User: The target is a WG repeat-containing protein from Sphingobacterium, possibly just one domain of it.

Target sequence: MNTIIKTILSISFMLLTSYSIAQELSVVEANEKYAFENAQGKIVIQAEYDRAEDFSDDLALVMKNNKFGFIDKKGIVKIPLKYDNAESFYEGLAKVNQGAEFSELIGRLGGTWGLINKEGKVIIPIEYRGIDFIADGEILATKDKNGYIFNRKGKLIRINDFAKFAESDEFMD

Starting minibinder, 75 residues: SKKEELIKLFHRYADDMLAQNLLDAKEIEKLKAKMAELVKGGATEEELKKYIRYVAKLSRKLEKKKREREGRYGR

Co-folded model of the target and the binder:
């Protein structure tokens, strides 16, 4: 009995450690497409994306046909490739954009920004010209020269930190 | 004309950089003043493109620095 149990536990431990190793993925480029390889250099997510970033919070930002979305470490699309611009996840939130246009001269330009969680739920509506993570876990969202400060759950806390920046424009005249 | 299209593209880009809080209003006005100087001085289409590429490289550098700064604030 002890020998069989020790053998089963040893096999389970090896399987668990192998699974953990396979979860460490890095982006690699091949033929102007992006793939993901494990720590041993084996391709585990095939090269099919036009742009890709490393995994952050277990999701990777990918782009295909000028649309951004997110995949998991198994290569499954968790957040559809439907955004016109986006940034990688940072502490469970990602900046996403609708309406940005691509220009060969300068890249992606314009549109409005918001925040989503890892399930793709909109936490801050995609209505802002800019989104910044600021001190104390707060988020600054800017539009129409107003600053809106949200907490990480998308609750509005206060307004006008961006207005102080806009008021400093008087020093420029 | 192509020059007019480039000037419009620059102003949209400059306004976007301001909205993204990459530069303050004073710095944006300096970029706009340089574009106006180039246009008044008779800059060619290629000279305008060169300046726009410089501004785009500056923007990408500032975006990287902003993400690094945000990493110090995130909790």
């Amino acid at each position: 009995m002890n020998t069989i149990i020790k053998t089963i536990l040893s096999i389970s431990f090896m399987l668990l450690t192998s699974y953990s190793i396979a979860q460490e993925l890095s982006v690699v480029e091949a033929n102007e497409k992006y793939a993901f390889e494990n720590a041993q250099g084996k391709i585990v997510i095939q090269a099919e994306y036009d742009r890709a970033e490393d995994f952050s919070d277990d999701l990777a930002l990918v782009m295909k046909n000028n649309k951004f979305g997110f995949i998991d470490k198994k290569g499954i699309v968790k957040i559809p490739l439907k955004y016109d611009n986006a940034e990688s996840f940072y502490e469970g939130l990602a900046k996403v954009n609708q309406g940005a246009e691509f220009s060969e001269l300068i890249g992606r330009l314009g549109g409005t920004w918001g925040l989503i969680n890892k399930e793709g739920k909109v936490i801050i509506p995609i209505e802002y010209r800019g989104i910044d993570f600021i001190a104390d876990g707060e988020i600054l969202a800017t539009k129409d020269k107003n600053g809106y400060i949200f907490n990480r759950k998308g609750k509005l806390i206060r307004i006008n930190d961006f207005a102080k920046f806009a008021e400093s424009d008087e020093f420029m005249d | 004309s192509k020059k007019e299209e480039l000037i419009k593209l620059f102003h949209r880009y400059a306004d976007d950089m301001l909205a993204q809080n990459l530069l303050d209003a004073k710095e944006i006005e300096k970029l706009k003043a340089k574009m106006a100087e180039l246009v008044k001085g008779g800059a060619t289409e290629e000279e305008l493109k060169k300046y726009i590429r410089y501004v785009a490289k500056l923007s990408r550098k500032l975006e990287k620095k902003k993400r690094e700064r945000e990493g110090r604030y995130g909790r």

What is the site like?

Reply: The target offers a hydrophobic patch at L105, I106 and L109, facing binder helices 1 and 3. Charged target residues, including K95, E101, R129 and D132, and the aromatics Y90 and F133 extend the site. Every structure and outcome here is computed, with nothing measured at the bench.

User: Round 1 is I52L+K66H, both in helix 3. Binder I52 rests on target L105, while K66 forms a salt bridge with target D132, close to target K95. Tighter or looser binding?

Reply: Looser, by prediction, so the starting design remains the incumbent. No reliable pose emerges. Mostly neutral histidine may forfeit the salt bridge, though either substitution could be responsible.

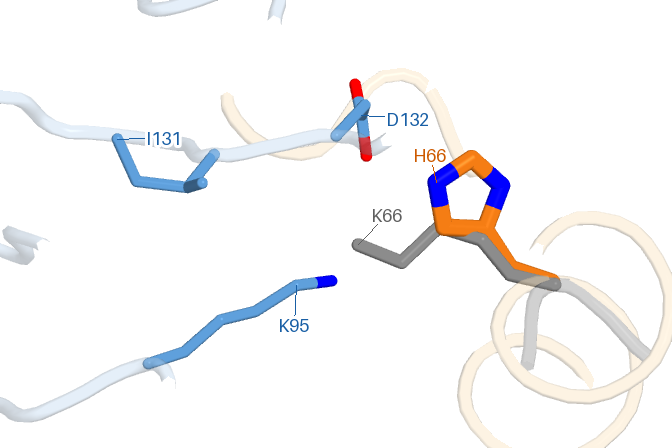
K66H overlaid on the earlier pose near target K95, I131 and D132, with the old side chain gray, the new one orange and target residues blue. Only one of the repeated predictions is pictured each time, with dashes for its possible hydrogen bonds; the text goes by what most predictions agree on, which may be fewer bonds.

User: In K26R+A56M, binder K26 in helix 2 has no lasting contact, and A56 in helix 3 touches target I106. What does this do to affinity?

Reply: It lowers predicted affinity, and the binder cannot be placed with confidence. Methionine may be too bulky for the space beside target I106.

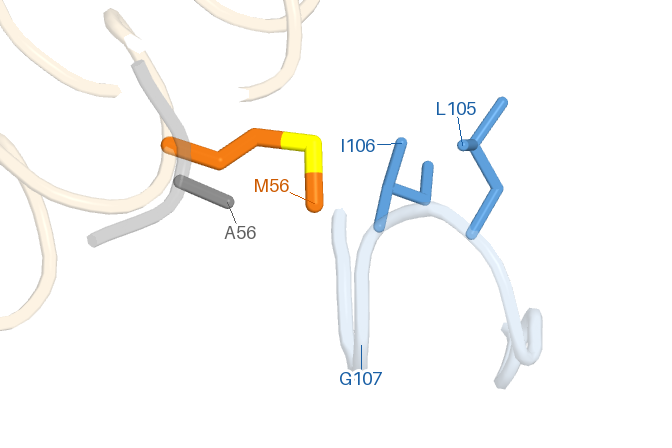
A56M beside target L105, I106 and G107.

User: Next is L58V+G74R. Binder L58 in helix 3 lacks a steady partner, and G74 in the tail grazes target E91. True or false: binding changes very little.

Reply: False; predicted binding improves, making this the incumbent. V58 still has no partner, but R74 lies against target Y90, E91 and F133 and hydrogen-bonds to the Y90 backbone. That added contact plausibly outweighs repulsion from target R152, although V58 could contribute indirectly.

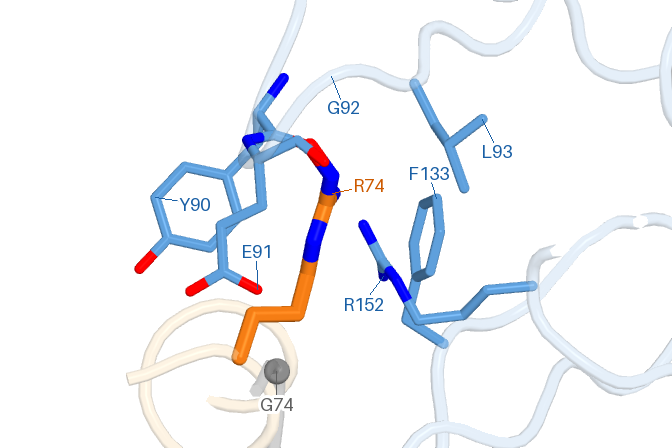
G74R with target Y90, E91, F133 and R152.

User: Consider I52K+K66M, changing the binder residues that meet target L105 and D132. Does it raise, lower or preserve binding?

Reply: It lowers modelled binding sharply, leaving no trustworthy pose. A charge against a hydrophobic patch and a lost salt bridge are both likely costs.

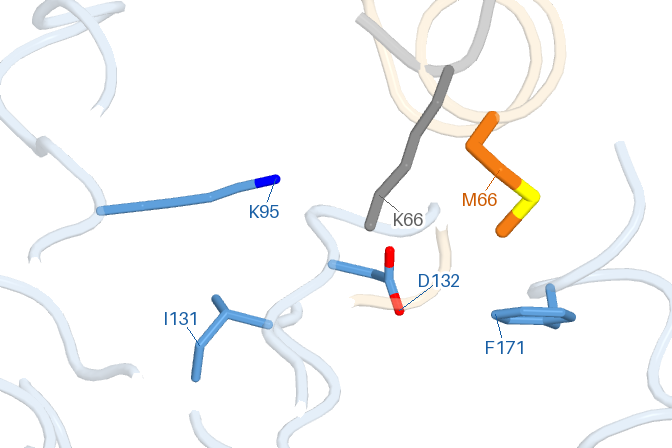
K66M overlaid on the earlier pose near target K95, I131, D132 and F171.

User: Take D15S+K49R+K66W+R67T. Binder D15 in helix 1 has no stable contact. In helix 3, K49 brushes target L105, K66 pairs with target D132 and R67 skims target E87. Is binding diminished?

Reply: Yes, greatly, in the prediction, and the pose is uncertain. Tryptophan adds bulk and cannot supply lysine's charge, but four simultaneous substitutions obscure the cause.

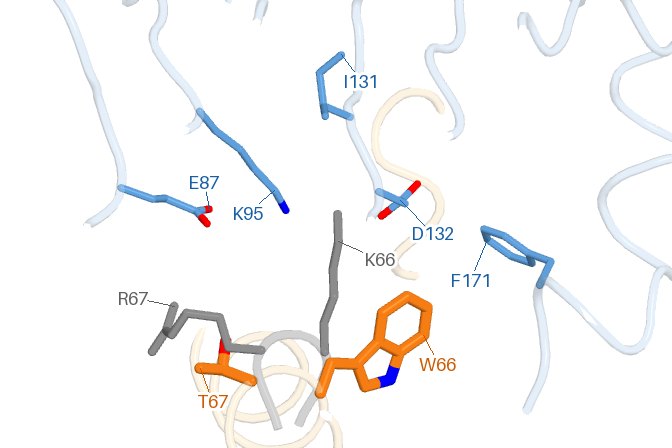
K66W+R67T overlaid on the earlier pose near target E87, K95 and D132.

User: L9S+Y13I alters helix 1, where L9 covers target L105 and I106, and Y13 covers target I106 and L109. Tighter or looser?

Reply: Much looser, as computed, with no dependable pose. Serine probably gives up hydrophobic packing, and beta-branched isoleucine may fit poorly.

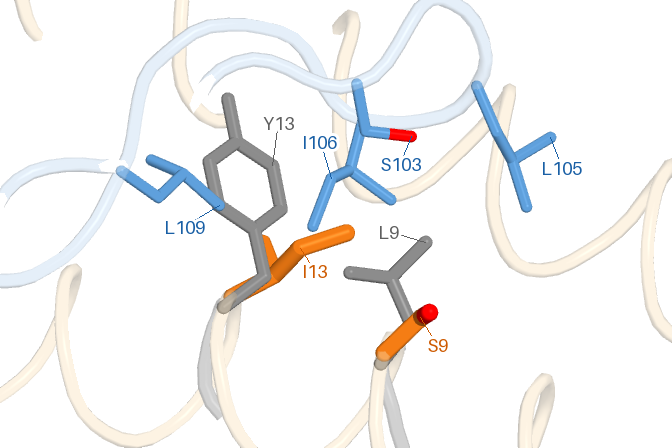
L9S+Y13I with target S103, L105, I106 and L109.

User: What does L18A+K66E+G71A+R75E do to affinity? Binder L18 in helix 1 has no regular partner, and K66 pairs with target D132. G71, ending helix 3, grazes target Y90, while tail residue R75 brushes target Y90 and E91.

Reply: Predicted affinity falls steeply, and placement is unresolved. One likely contributor is E66, which would repel target D132.

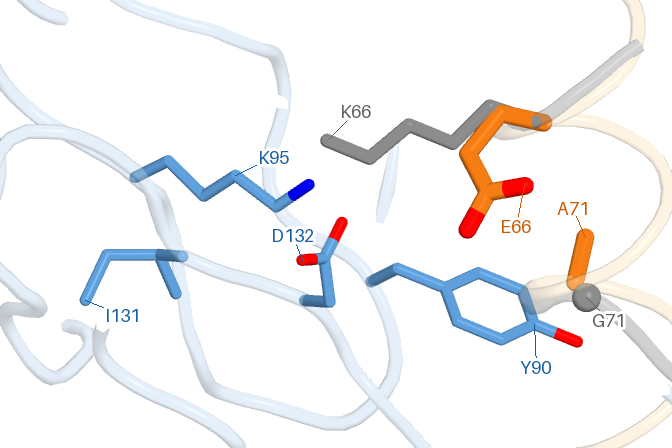
K66E+G71A overlaid on the earlier pose near target Y90, K95 and D132.

User: Now Y13H+E27A. Binder Y13 sits on target I106 and L109, while E27 in helix 2 makes no persistent contact. True or false: binding hardly changes.

Reply: False; predicted binding improves greatly, and this becomes the incumbent. H13 touches only target I106, and A27 has no steady partner. The pose shifts: binder D16 gains a hydrogen bond to the target G110 backbone and I52 reaches target I106, though R72 approaches the like-charged target K95. The smaller ring may allow better seating, or losing glutamate may help near an acidic target surface.

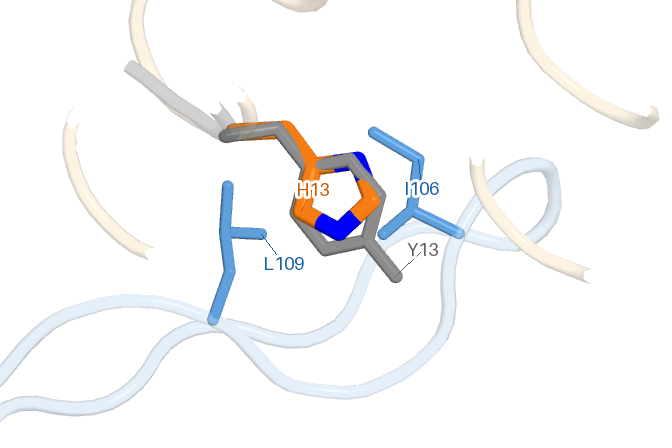
Y13H beside target I106 and L109.

User: Consider H13L+N21H. Binder H13 meets target I106, and loop residue N21 hydrogen-bonds to target D132 and touches target F162. Is binding raised, lowered or preserved?

Reply: Lowered, the prediction says. L13 adds target L109, and H21 adds target L140 and T142. However, the binder moves: D16 loses its bond to target G110, and R72 leaves target E87 and Y90. The local gains apparently fail to repay those losses.

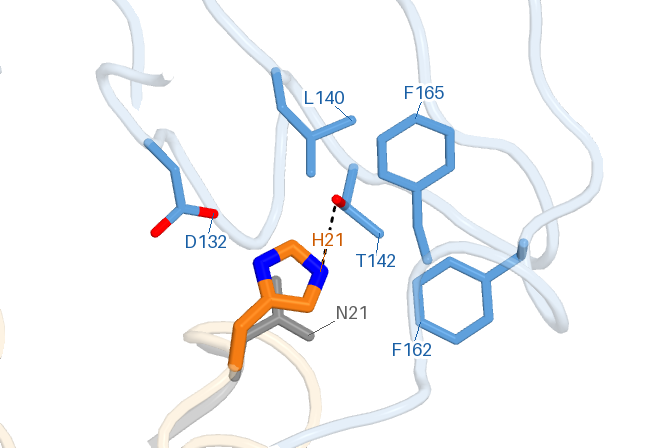
N21H among target D132, L140, T142 and F162.

User: In L9Y+A56G, binder L9 starts against target S103, L105 and I106, and A56 against target I106. Is binding diminished?

Reply: Yes, severely, as modelled. Y9 hydrogen-bonds to target S103 and reaches target L109 but leaves L105, while G56 holds no contact. Binder K49 also loses target L105. Tyrosine may disturb the fit, and glycine both removes a methyl group and tends to destabilize helices.

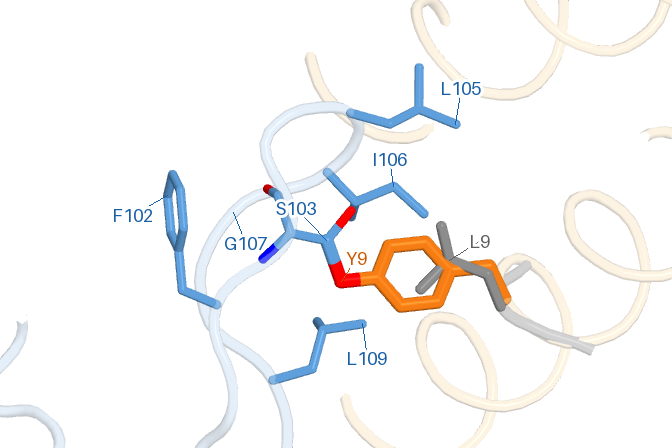
L9Y with target S103, L105, I106 and L109.

User: Next comes H13Y+Q20N+K49E+K66R. Binder H13, K49 and K66 meet target I106, L105 and D132, respectively. Q20 in helix 1 lightly touches the target around R129. Tighter or looser?

Reply: Far looser, by prediction. Y13 regains target L109, N20 rests on target R129 and R66 keeps the salt bridge. But E49 loses target L105, and I52 loses target I106. Poorer coverage of the patch by helix 3 may explain the drop.

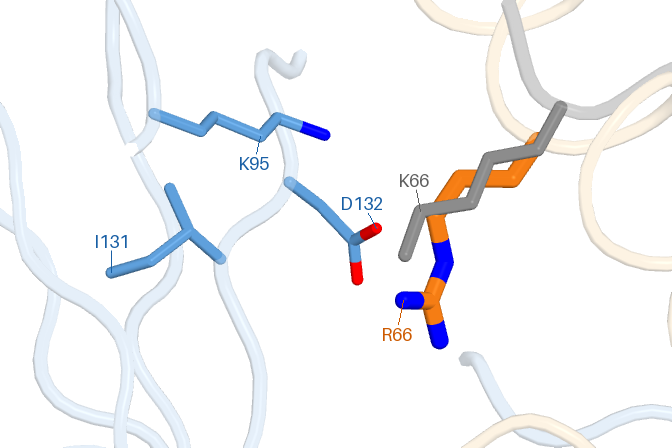
K66R near target K95, I131 and D132.

User: What does H13W+K49R+I52K+K66L do to affinity? Together, binder H13, K49 and I52 cover target L105 and I106, while K66 pairs with target D132.

Reply: Computed affinity drops heavily, with no credible pose. As in round 4, the patch would face a new charge while the salt bridge disappears. Tryptophan may add crowding.

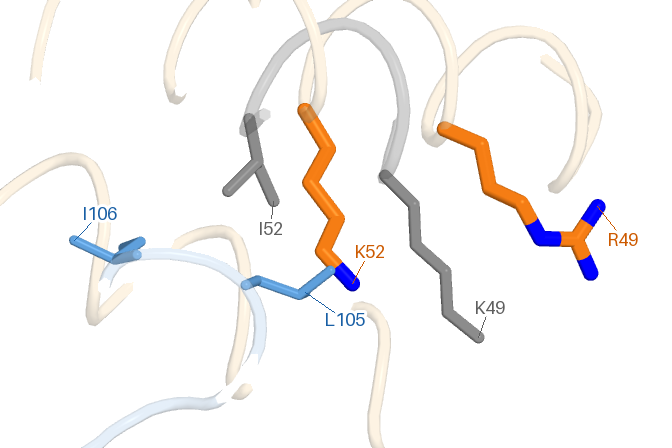
K49R+I52K overlaid on the earlier pose beside target L105 and I106.

User: Take L9R+A19M+E29R+R53K. Binder L9 lies on the patch, and A19 in helix 1 touches target R129, with a backbone hydrogen bond to target T142. E29 in helix 2 has no steady contact, and R53 in helix 3 meets target L105. True or false: binding changes very little.

Reply: False; predicted binding deteriorates badly. In a shifted pose, M19 adds target F165, R29 pairs with target E167 and K53 retains target L105. Yet R9 only skims the patch, and binder R12 loses its salt bridge with target E101. Losing leucine's hydrophobic packing seems the likeliest cost.

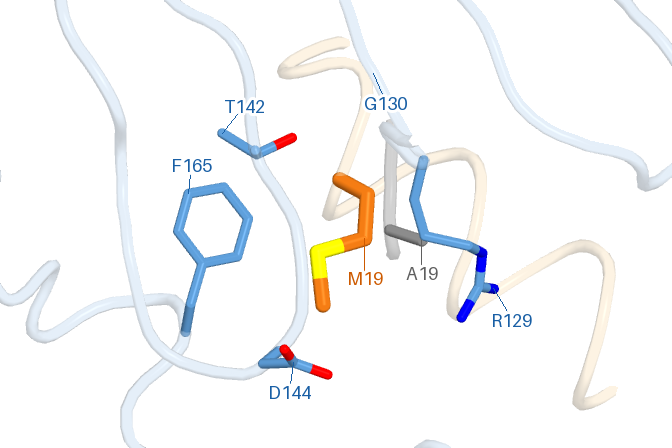
A19M with target R129, T142 and F165.

User: Consider H13V+D24H+K66E+R72I. Binder H13 and K66 meet target I106 and D132, and loop residue D24 lies near the like-charged target D169. R72, at the end of helix 3, pairs with target E87 and contacts target S88, Y90 and F133. Does binding rise, fall or hold?

Reply: It is predicted to fall a long way, and no pose is convincing. Removing two salt bridges, one by charge reversal, probably outweighs any relief near target D169.

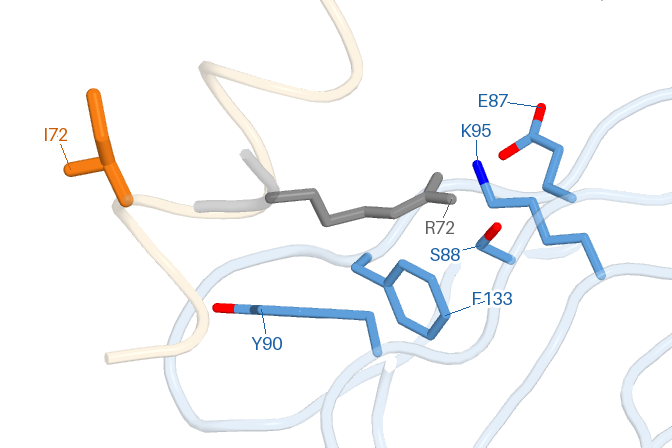
R72I overlaid on the earlier pose near target E87, S88, Y90 and F133.

User: In D15E+K49I, binder D15 initially grazes target R129, and K49 leans on target L105. Is binding diminished?

Reply: No, predicted binding is about the same, and the incumbent stays. E15 has no stable contact, while I49 still meets target L105. This suggests that lysine's hydrocarbon stretch does the work there, and isoleucine can stand in.

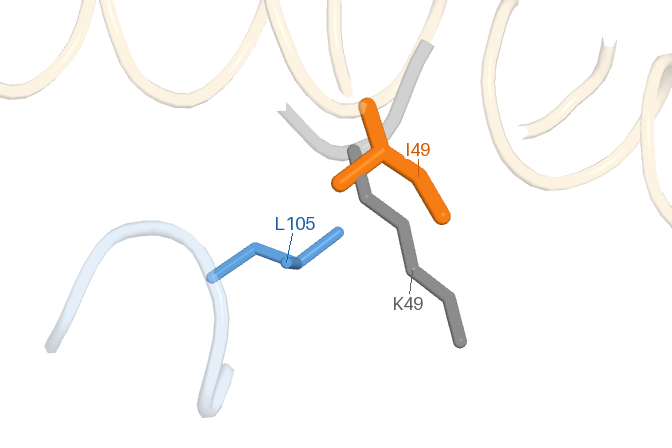
K49I beside target L105.

User: Now E70D+R72T. Binder E70 pairs with target K95 and hydrogen-bonds to the target F133 backbone, close to the like-charged target D132. R72 engages target E87, S88, Y90 and F133. Tighter or looser?

Reply: Neither, really, as modelled, so the incumbent stands. The pose adjusts, with D70 against target Y90 and F133 and T72 just reaching target A135. New links may offset the losses, including a salt bridge from binder R67 to target E53 and a backbone bond from G71 to target F133.

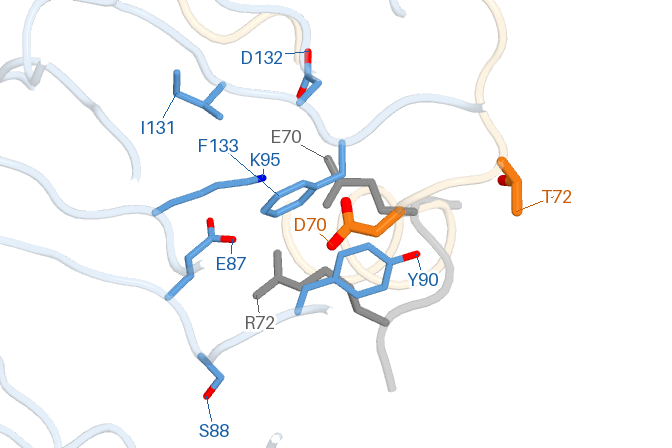
E70D+R72T with target E87, Y90, K95 and F133.

User: What does H13L+A27E do to affinity? Binder H13 touches target I106, and A27 has no lasting partner.

Reply: It lowers predicted affinity. L13 adds target L109 and E27 makes no steady contact, while binder D16 loses its bond to target G110. That bond also disappears with leucine in round 9, suggesting that histidine supports it, though neither round changes position 13 alone.

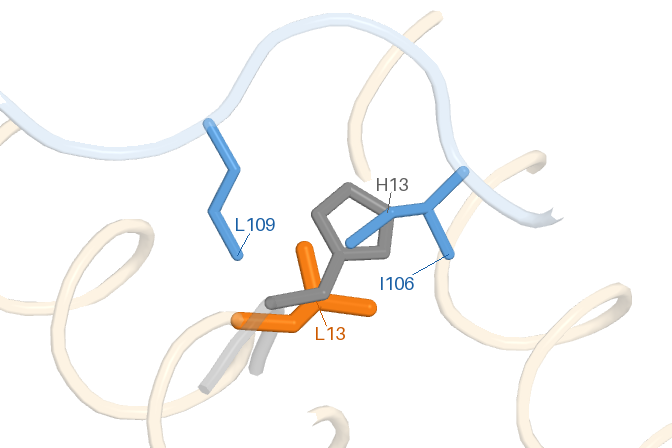
H13L beside target I106 and L109.

User: Take A19N+L23F+D24T+K40A. Binder A19 contacts target R129 and T142, and D24 sits near target D169. Neither L23 in the loop nor K40 in helix 2 has a steady contact. True or false: binding changes very little.

Reply: False; predicted binding improves, giving a new incumbent. F23 settles against target S168 and F171. T24 touches target D169 and bonds backbone to backbone with target S168, as binder N21 now does with target E167. N19 keeps target R129 but loses the T142 bond, and A40 has no partner. Binder D15 gains a salt bridge with target R129, while R72 loses its own with target E87. Aromatic packing and reduced repulsion plausibly draw the loop onto the target's acidic end, but the credit cannot be divided.

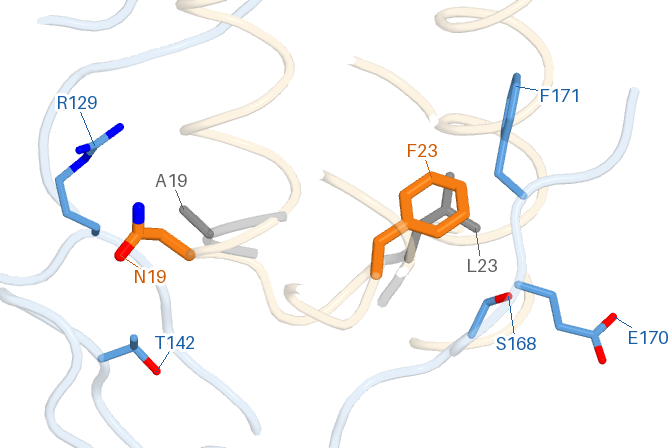
A19N+L23F with target R129, T142, S168 and F171.

User: Which design is best overall?

Reply: This incumbent, which has a confidently modelled interface and is predicted to bind far better than the start. It carries L58V+G74R, Y13H+E27A and A19N+L23F+D24T+K40A.

Final sequence: SKKEELIKLFHRHADDMLNQNLFTAKAIEKLKAKMAELVAGGATEEELKKYIRYVAKVSRKLEKKKREREGRYRR

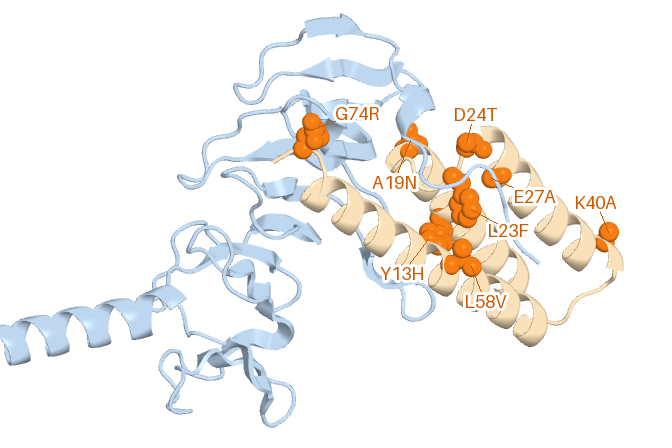
The whole final complex, with the target pale blue, the binder pale orange and side chains that differ from the start as orange spheres.

User: What does this target want from a binder?

Reply: The predictions favor compact packing over target L105, I106 and L109, supplied by binder L9, H13, I52 and A56. Position 49 appears to accept lysine or isoleucine.

Around that patch, they favor complementary charges: binder R12 against target E101, D15 and D16 against target R129, and K66 and R69 against target D132. Every variant replacing K66 fares worse, even with arginine, though always alongside other substitutions.

In the loop, they favor N21 for hydrogen bonding, aromatic F23 against target F171, and neutral T24 beside target D169. Binder positions 70 and 72 seem more adaptable. R74 arrives with a gain, but has no steady contact in the final model.

The predictions argue against charge at binder positions 9 or 52, serine or tyrosine at 9, methionine or glycine at 56, and an acid at 66, all inferred from combined substitutions. New peripheral contacts do not appear to compensate for disturbing the hydrophobic patch.